# Shaping a nanobody interface against a Thermus DUF5615 protein

A phenylalanine ends the sequence of this target, a DUF5615 domain-containing protein from Thermus, and contributes its aromatic ring to a site that mixes leucines and alanines with charged residues. All structures and outcomes described here were computed rather than measured, and real binding may differ.

Target sequence: MRLLLDENVERALFLGLKRRHPGLDVVRVVDVGLGGRSDAEVLEWAAREGRVLVSRDHATLSAEAARRIEEGRPMSGLILLRRGVGVGRILEDLELLLTAARPGELENAILYLPF

Starting nanobody, numbered sequentially rather than by an antibody scheme: QLQLVETGGGLVKPGGSLRLSCVVSGFSLRFYEMAWVRQAPGKELEWVSSILAIIGEIYYEDSVKGRFTISTDNAKNTLYLQMSSLKPEDTAVYYCARDGPDGGIFDYWGQGTQVTVSS

Backbone model:
């Protein structure tokens, strides 16, 4: 599984993933030149790269992702992090996904964490 | 194209057993809270059991505890309800449903399968 972390995701989550999973292919939106881009642009880039987008939950992103699926445009997966939940619990549930998901299993999925 | 299809209903005598199946397509059920919900004739919908397979959480309505067992076969993307010690009060249409992101609001349903427990 290859991840893209949106701008609104805590740096602590990124660092926690890298420390606990040093072989994980994870990049941040700010580090790949997408800082300040629209949700539609970030979703399109993630899809072309075959990356699951991880973002703090907000209405514009979930609406844009749903529209993308309705239009039949591919999406490698979207993971929305619920408000008010700390990085530690989110990291635990992300690790469950990293170990449990099979190739392509998150295609066109919109998941909320924690479970 | 999300689909949930229930099978396994039928007529059974009190004390008997049935296994309901729900074949899911369009999503991987193990990442979502899945439920069995039933509706007896002239009654409101009643939640029966739920499972969130990825974290191993299982819940039952009090009247079915010890008699019903919810489970999944993740490789077949199938949800099951094993019903034992069936009573006439268990007579209902049984639905497979996916719980929505806010909980308690089911966003996808099957067509239902009839279970009739009668002498």
């Amino acid at each position: 599984m290859r991840l893209l972390l949106d701008e609104n995701v805590e740096r602590a989550l990124f660092l926690g993933l890298k420390r606990r999973h040093p072989g994980l292919d994870v990049v941040r939106v700010v580090d790949v030149g997408l800082g300040g881009r629209s949700d539609a642009e970030v979703l399109e880039w993630a899809a072309r790269e075959g990356r699951v987008l991880v973002s703090r939950d907000h209405a514009t992103l979930s609406a844009e992702a749903a529209r993308r699926i309705e239009e039949g445009r591919p999406m490698s997966g979207l993971i929305l992090l619920r408000r008010g939940v700390g990085v530690g619990r989110i990291l635990e549930d992300l690790e469950l996904l990293l170990t449990a998901a099979r190739p392509g299993e998150l295609e066109n999925a919109i998941l909320y964490l924690p479970f | 194209q999300l689909q949930l299809v229930e099978t396994g209903g039928g007529l059974v005598k009190p004390g008997g057993s049935l296994r309901l199946s729900c074949v899911v397509s369009g999503f991987s059920l193990r990442f979502y809270e899945m439920a069995w919900v039933r509706q007896a004739p002239g009654k409101e919908l009643e939640w029966v059991s739920s499972i969130l397979a990825i974290i191993g959480e299982i819940y039952y309505e009090d009247s079915v505890k010890g008699r019903f067992t919810i489970s999944t076969d993740n490789a077949k993307n199938t949800l099951y309800l094993q019903m034992s010690s069936l009573k006439p009060e268990d007579t209902a249409v049984y639905y497979c449903a996916r719980d929505g992101p806010d909980g308690g609001i089911f966003d996808y349903w099957g067509q239902g399968t009839q279970v009739t427990v009668s002498s």

In the starting model, the nanobody's CDR1 loop lay across target Glu105 and Leu111, CDR2 gathered around target Phe115, and CDR3 reached target Arg82 and Tyr112. Each design made one substitution in the reference, meaning the best design so far, and was compared with it. Only a substitution that improved on the reference was carried forward.

## The Glu105 edge and the Leu96 patch

The S28D design was a poorer predicted binder than the start. Binder Ser28 had rested against target Glu105 and formed a hydrogen bond with it, whereas the aspartate variant could not be placed reliably on the target. Setting one carboxylate beside another probably introduced repulsion.

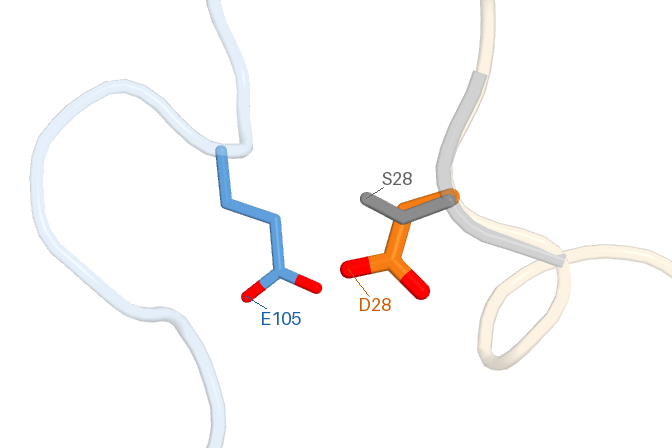
S28D laid onto the earlier design's pose near target Glu105, with the old side chain in gray, the new one in orange and the target in blue. Each close-up shows one of several predicted models, with close polar atoms joined by dashes; the discussion ignores those that don't recur across predictions.

In CDR2, I54L was disfavored by the calculation. Binder Ile54 had nestled against target Leu96 and Phe115, and with leucine the binding arrangement became uncertain. The two side chains are equal in size and similarly hydrophobic, which suggests that shape mattered: isoleucine branches at the beta carbon, leucine one carbon farther out.

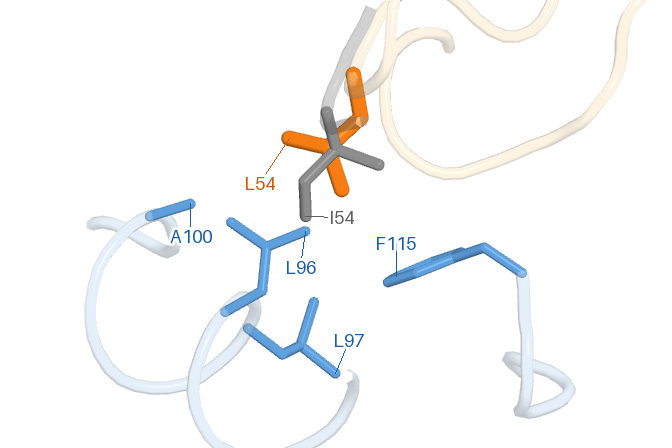
I54L with target Leu96, Leu97, Ala100 and Phe115.

I54T came out far behind in the prediction. No dependable model of the complex emerged. Threonine kept the beta branch, but would have brought a hydroxyl to the nonpolar surface of target Leu96 and Phe115, where it probably could not replace its hydrogen bonds to water.

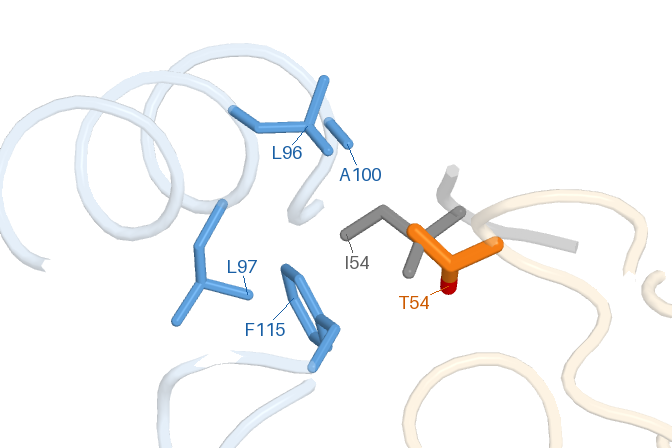
I54T beside target Leu96, Leu97, Ala100 and Phe115.

R30I left the prediction about the same and was not kept. Binder Arg30 had formed a salt bridge with target Glu105 and a hydrogen bond to the backbone of target Ala100, while isoleucine only grazed that alanine. The arginine had also sat near the positive target Arg102, so relief from repulsion may have offset the lost bonds.

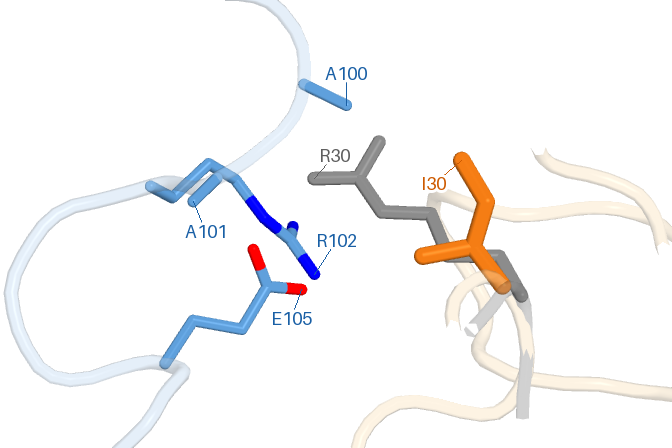
R30I with target Ala100, Ala101, Arg102 and Glu105.

At the same position, R30E was expected to hurt binding greatly. The charge reversal removed the basis of the salt bridge to target Glu105, and the nanobody no longer had a well-defined placement. Since neutral isoleucine had been tolerated, the added negative charge was the likelier cause.

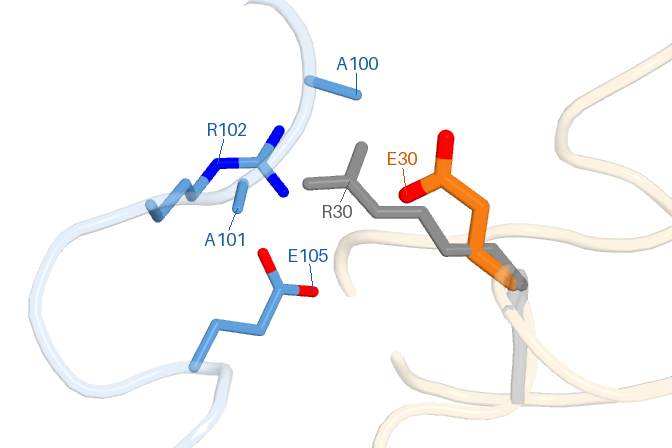
R30E laid onto the earlier design's pose, near target Ala100, Arg102 and Glu105.

S28E was strongly disfavored. In place of the serine that had bonded to target Glu105 stood another acid, and the complex again could not be modelled with confidence. The extra reach of glutamate over aspartate apparently offered no escape from repulsion.

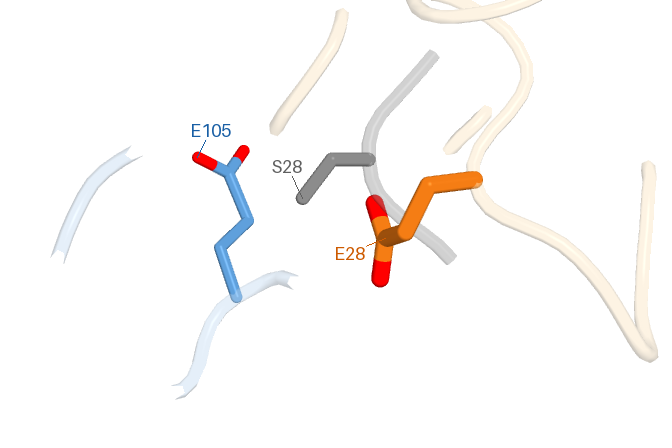
S28E next to target Glu105.

## Asp93 and the Ile110 strand

I55K gave a better predicted binder and became the reference. Binder Ile55 had touched only target Phe115. Lysine retained that contact, reached target Leu96 and formed a salt bridge with target Asp93. Its hydrocarbon stem and charged tip seemed well matched to this border between nonpolar and acidic surface. Elsewhere, binder Tyr32 gained a hydrogen bond to the backbone of target Ile110, and binder Ile54 met target Ala100.

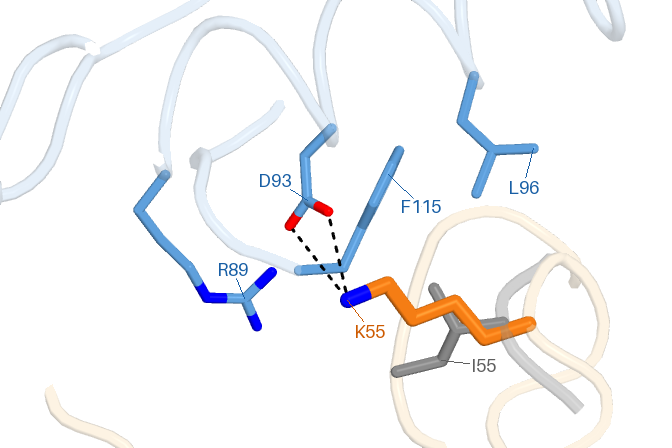
I55K among target Arg89, Asp93, Leu96 and Phe115.

Made on this new reference, Y32N came out behind. The tyrosine had leaned on target Leu111 while bonding to the Ile110 backbone, but asparagine held no lasting contact, probably because it was too short. Binder Ser28 also lost its close fit against target Glu105.

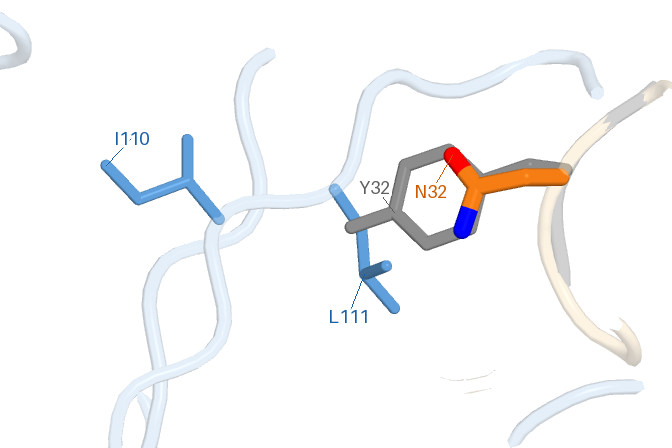
Y32N with target Ile110 and Leu111.

## Arg82, Phe115 and the neighboring surface

In CDR3, G103A was favored by the calculation and joined I55K in the reference. Binder Gly103 had made no persistent contact, and alanine merely brushed target Arg82. However, that arginine gained a salt bridge from binder Asp99 and a hydrogen bond from the backbone of binder Gly100. Alanine restricts a backbone more than glycine does, so it may have settled the loop in a useful shape.

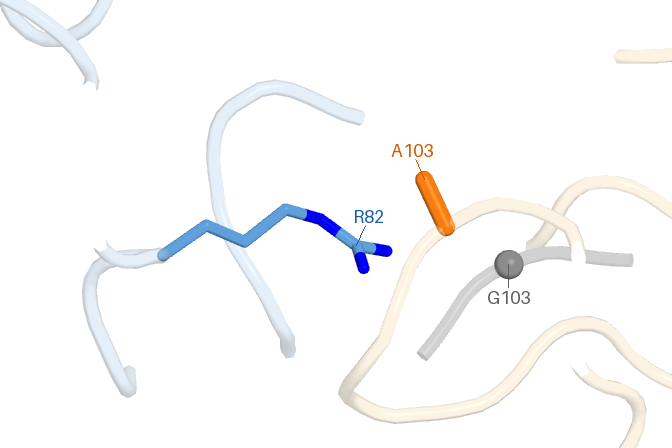
G103A near target Arg82.

L52M was expected to hurt. Both leucine and methionine lay against target Phe115, and binder Lys55 renewed a contact with that ring that had lapsed in the reference. The contacts therefore did not explain the setback, although methionine's greater flexibility may have carried a cost.

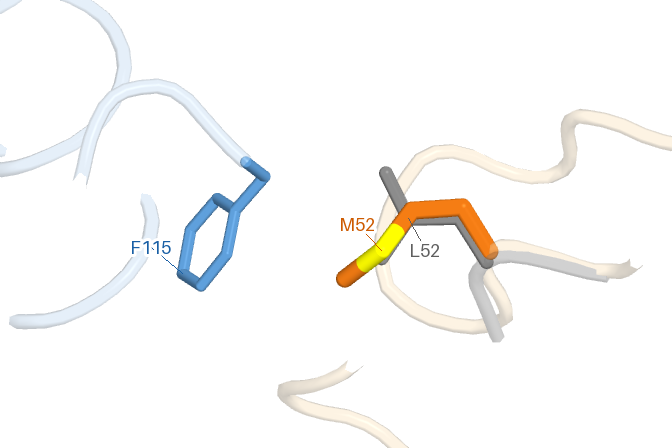
L52M beside target Phe115.

R30E, tried again with Lys55 and Ala103 in place, produced a poorer predicted binder. Glutamate sat near the like-charged target Glu105, without the arginine's salt bridge or its bond to the target Ala100 backbone. Binder Phe31 traded contacts with target Leu111 and Phe115 for Ala100, and binder Asp99 lost its bridge to target Arg82. Local repulsion appeared to disturb the wider interface.

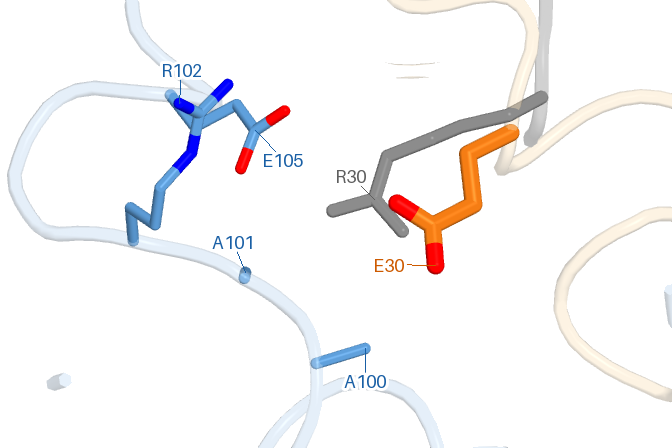
R30E with target Ala100, Ala101, Arg102 and Glu105.

The L52I design finished about level with the reference, so leucine stayed. Isoleucine preserved the contact with target Phe115, while binder Ile54 picked up target Leu97 and binder Lys55 touched target Phe115. Either branched isomer seemed able to cover the ring from position 52.

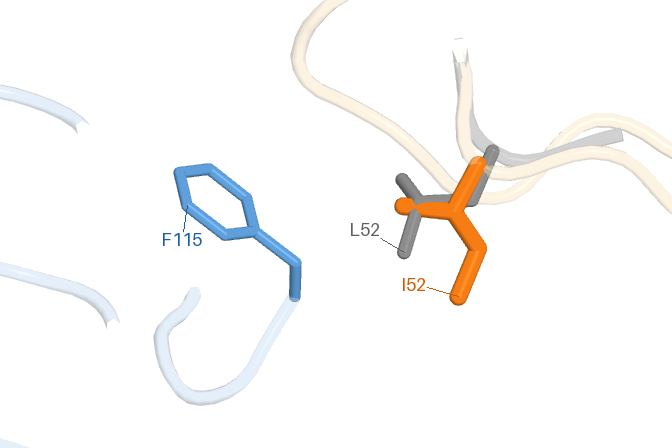
L52I next to target Phe115.

I54V made no appreciable difference to the prediction and was set aside. Valine still met target Leu96 and Phe115, giving up only Ala100. Read alongside the leucine and threonine designs, which were made on an earlier reference, this suggested that position 54 needed a side chain both nonpolar and beta-branched.

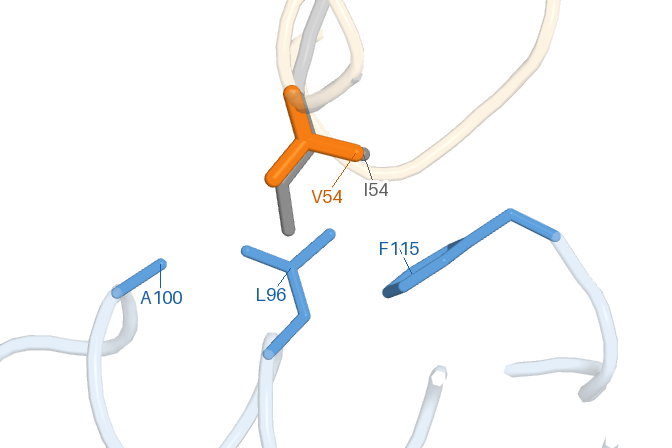
I54V with target Leu96, Ala100 and Phe115.

With F31I, predicted binding was essentially unchanged, and the reference stood. Binder Phe31 had spread across target Leu97, Ala101, Glu105, Leu106, Leu111 and Phe115, of which isoleucine kept only Glu105. New contacts from binder Arg30 to target Arg102 and from binder Tyr32 to target Ile110 may have compensated, but they did not fully explain why so broad a footprint was dispensable.

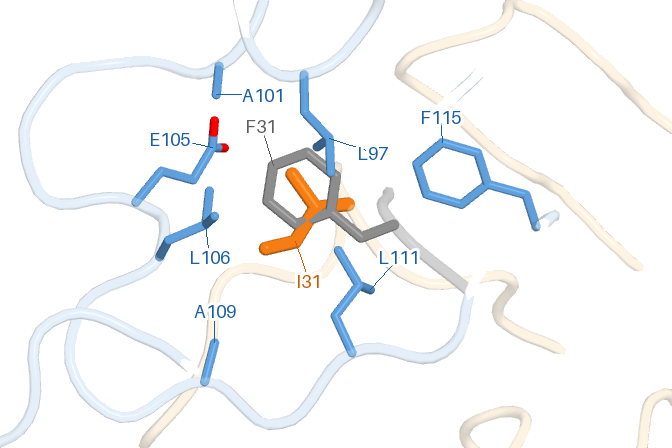
F31I among target Leu97, Ala101, Glu105, Leu106, Leu111 and Phe115.

## Around Tyr112

P101I was neither favored nor disfavored, and proline was retained. Both residues contacted target Tyr112 and bonded to target Arg82 through their backbone. Isoleucine also pressed against target His58, Leu80 and Arg82, and binder Asp107 gained a hydrogen bond to target Tyr112. Losing proline's rigidity may have cancelled the benefit of these additions.

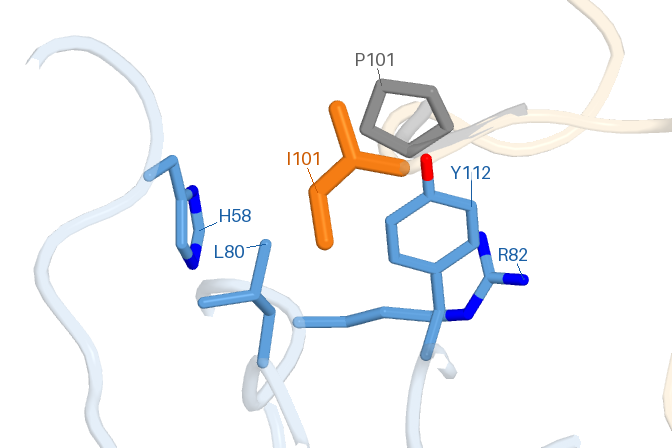
P101I with target His58, Leu80, Arg82 and Tyr112.

Y32R fell behind the reference in the prediction. Arginine reproduced the tyrosine's hydrogen bond to the target Ile110 backbone and its contact with Leu111, and even reached target Tyr112. The contacts alone gave no reason for the result. Taken with Y32N, it suggested that a rigid, uncharged aromatic side chain suited this strand.

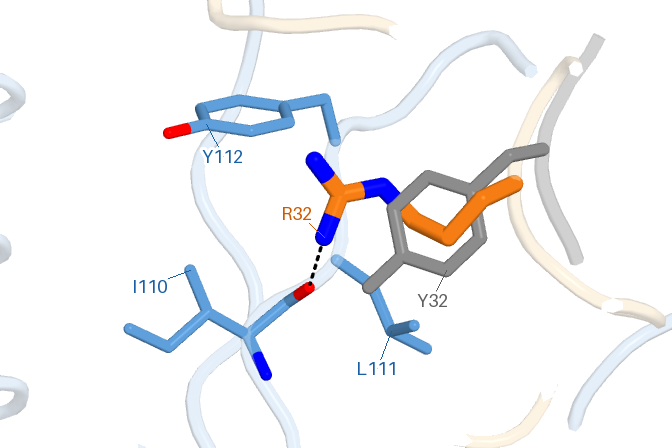
Y32R alongside target Ile110, Leu111 and Tyr112.

## The CDR3 and CDR1 flanks

A103R came out ahead in the prediction and was carried forward. Where alanine had only skimmed target Arg82, the new arginine lay against it and formed hydrogen bonds to the backbone of target Pro114 and Phe115. This brought like charges together, and the salt bridge from binder Asp99 to target Arg82 disappeared. The backbone bonds, made possible by a long side chain rich in hydrogen-bond donors, probably helped outweigh those costs.

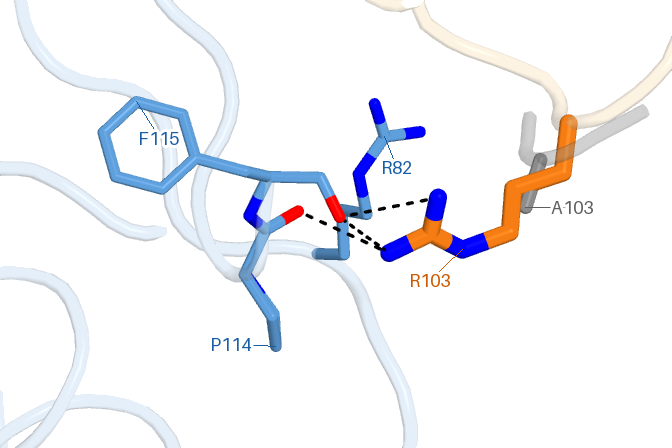
A103R with target Arg82, Pro114 and Phe115.

G100H yielded a far poorer predicted binder. The backbone of binder Gly100 had bonded to target Arg82, whereas histidine found no stable partner. Binder Arg103 parted from target Arg82, and binder Phe31 from target Phe115. Binder Asp102 now paired with target Arg82 and touched Tyr112, but also approached the like-charged target Asp57. These shifts suggested that the loop relied on glycine's small size or backbone freedom and rearranged without it.

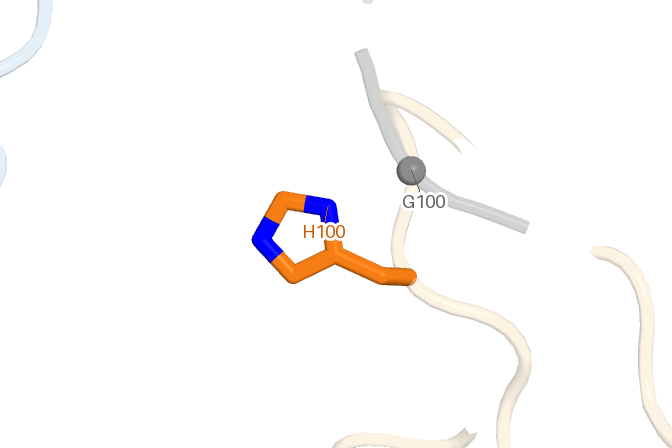
G100H, with no target residue close enough to be drawn.

S28P was roughly neutral in the calculation and was not adopted. Proline gave up the serine's hydrogen bond to target Glu105 and rested on target Ala109 instead. That bond thus appeared replaceable, supporting the inference that S28D and S28E had suffered mainly from their charge.

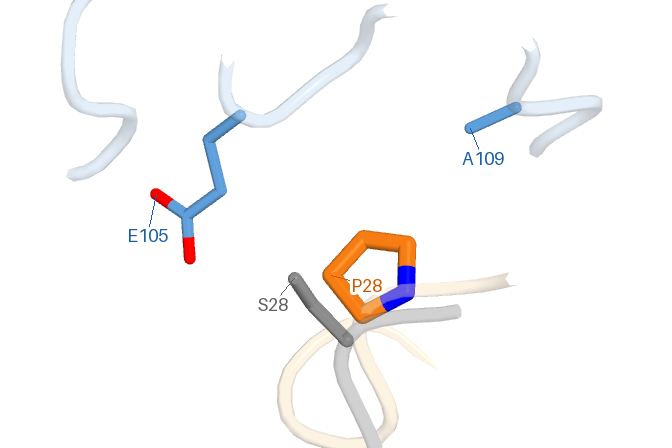
S28P near target Glu105 and Ala109.

## The interface as a whole

The best design overall was I55K + G103R, with position 103 reached by way of alanine. It was a far better predicted binder than the start, and its interface was modelled with confidence.

Final sequence: QLQLVETGGGLVKPGGSLRLSCVVSGFSLRFYEMAWVRQAPGKELEWVSSILAIKGEIYYEDSVKGRFTISTDNAKNTLYLQMSSLKPEDTAVYYCARDGPDRGIFDYWGQGTQVTVSS

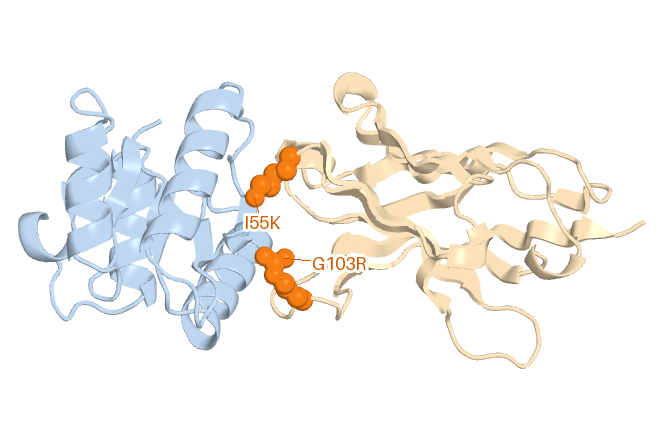
The whole final complex, with the target in pale blue, the binder in pale orange and the side chains changed by I55K + G103R as orange spheres.

The predictions favored a binder that covered target Leu96 and Phe115 with branched nonpolar side chains: leucine or isoleucine at binder position 52, and isoleucine or valine at 54. Nearby, binder Phe31 made broad contact, although isoleucine served about as well, and tyrosine was the preferred residue of those tried at 32, against target Ile110 and Leu111.

Around this core, the calculation preferred long, positive side chains with specific partners, namely binder Lys55 for target Asp93 and binder Arg103 for the backbone of target Pro114 and Phe115. Target Arg82 was held by the binder backbone at position 100, where glycine was preferred, and at 101, which accepted proline or isoleucine.

The predictions argued most strongly against acids at binder positions 28 and 30 near target Glu105, polar threonine at 54 and bulky histidine at 100. They also disfavored methionine at 52, leucine at 54, and asparagine or arginine at 32.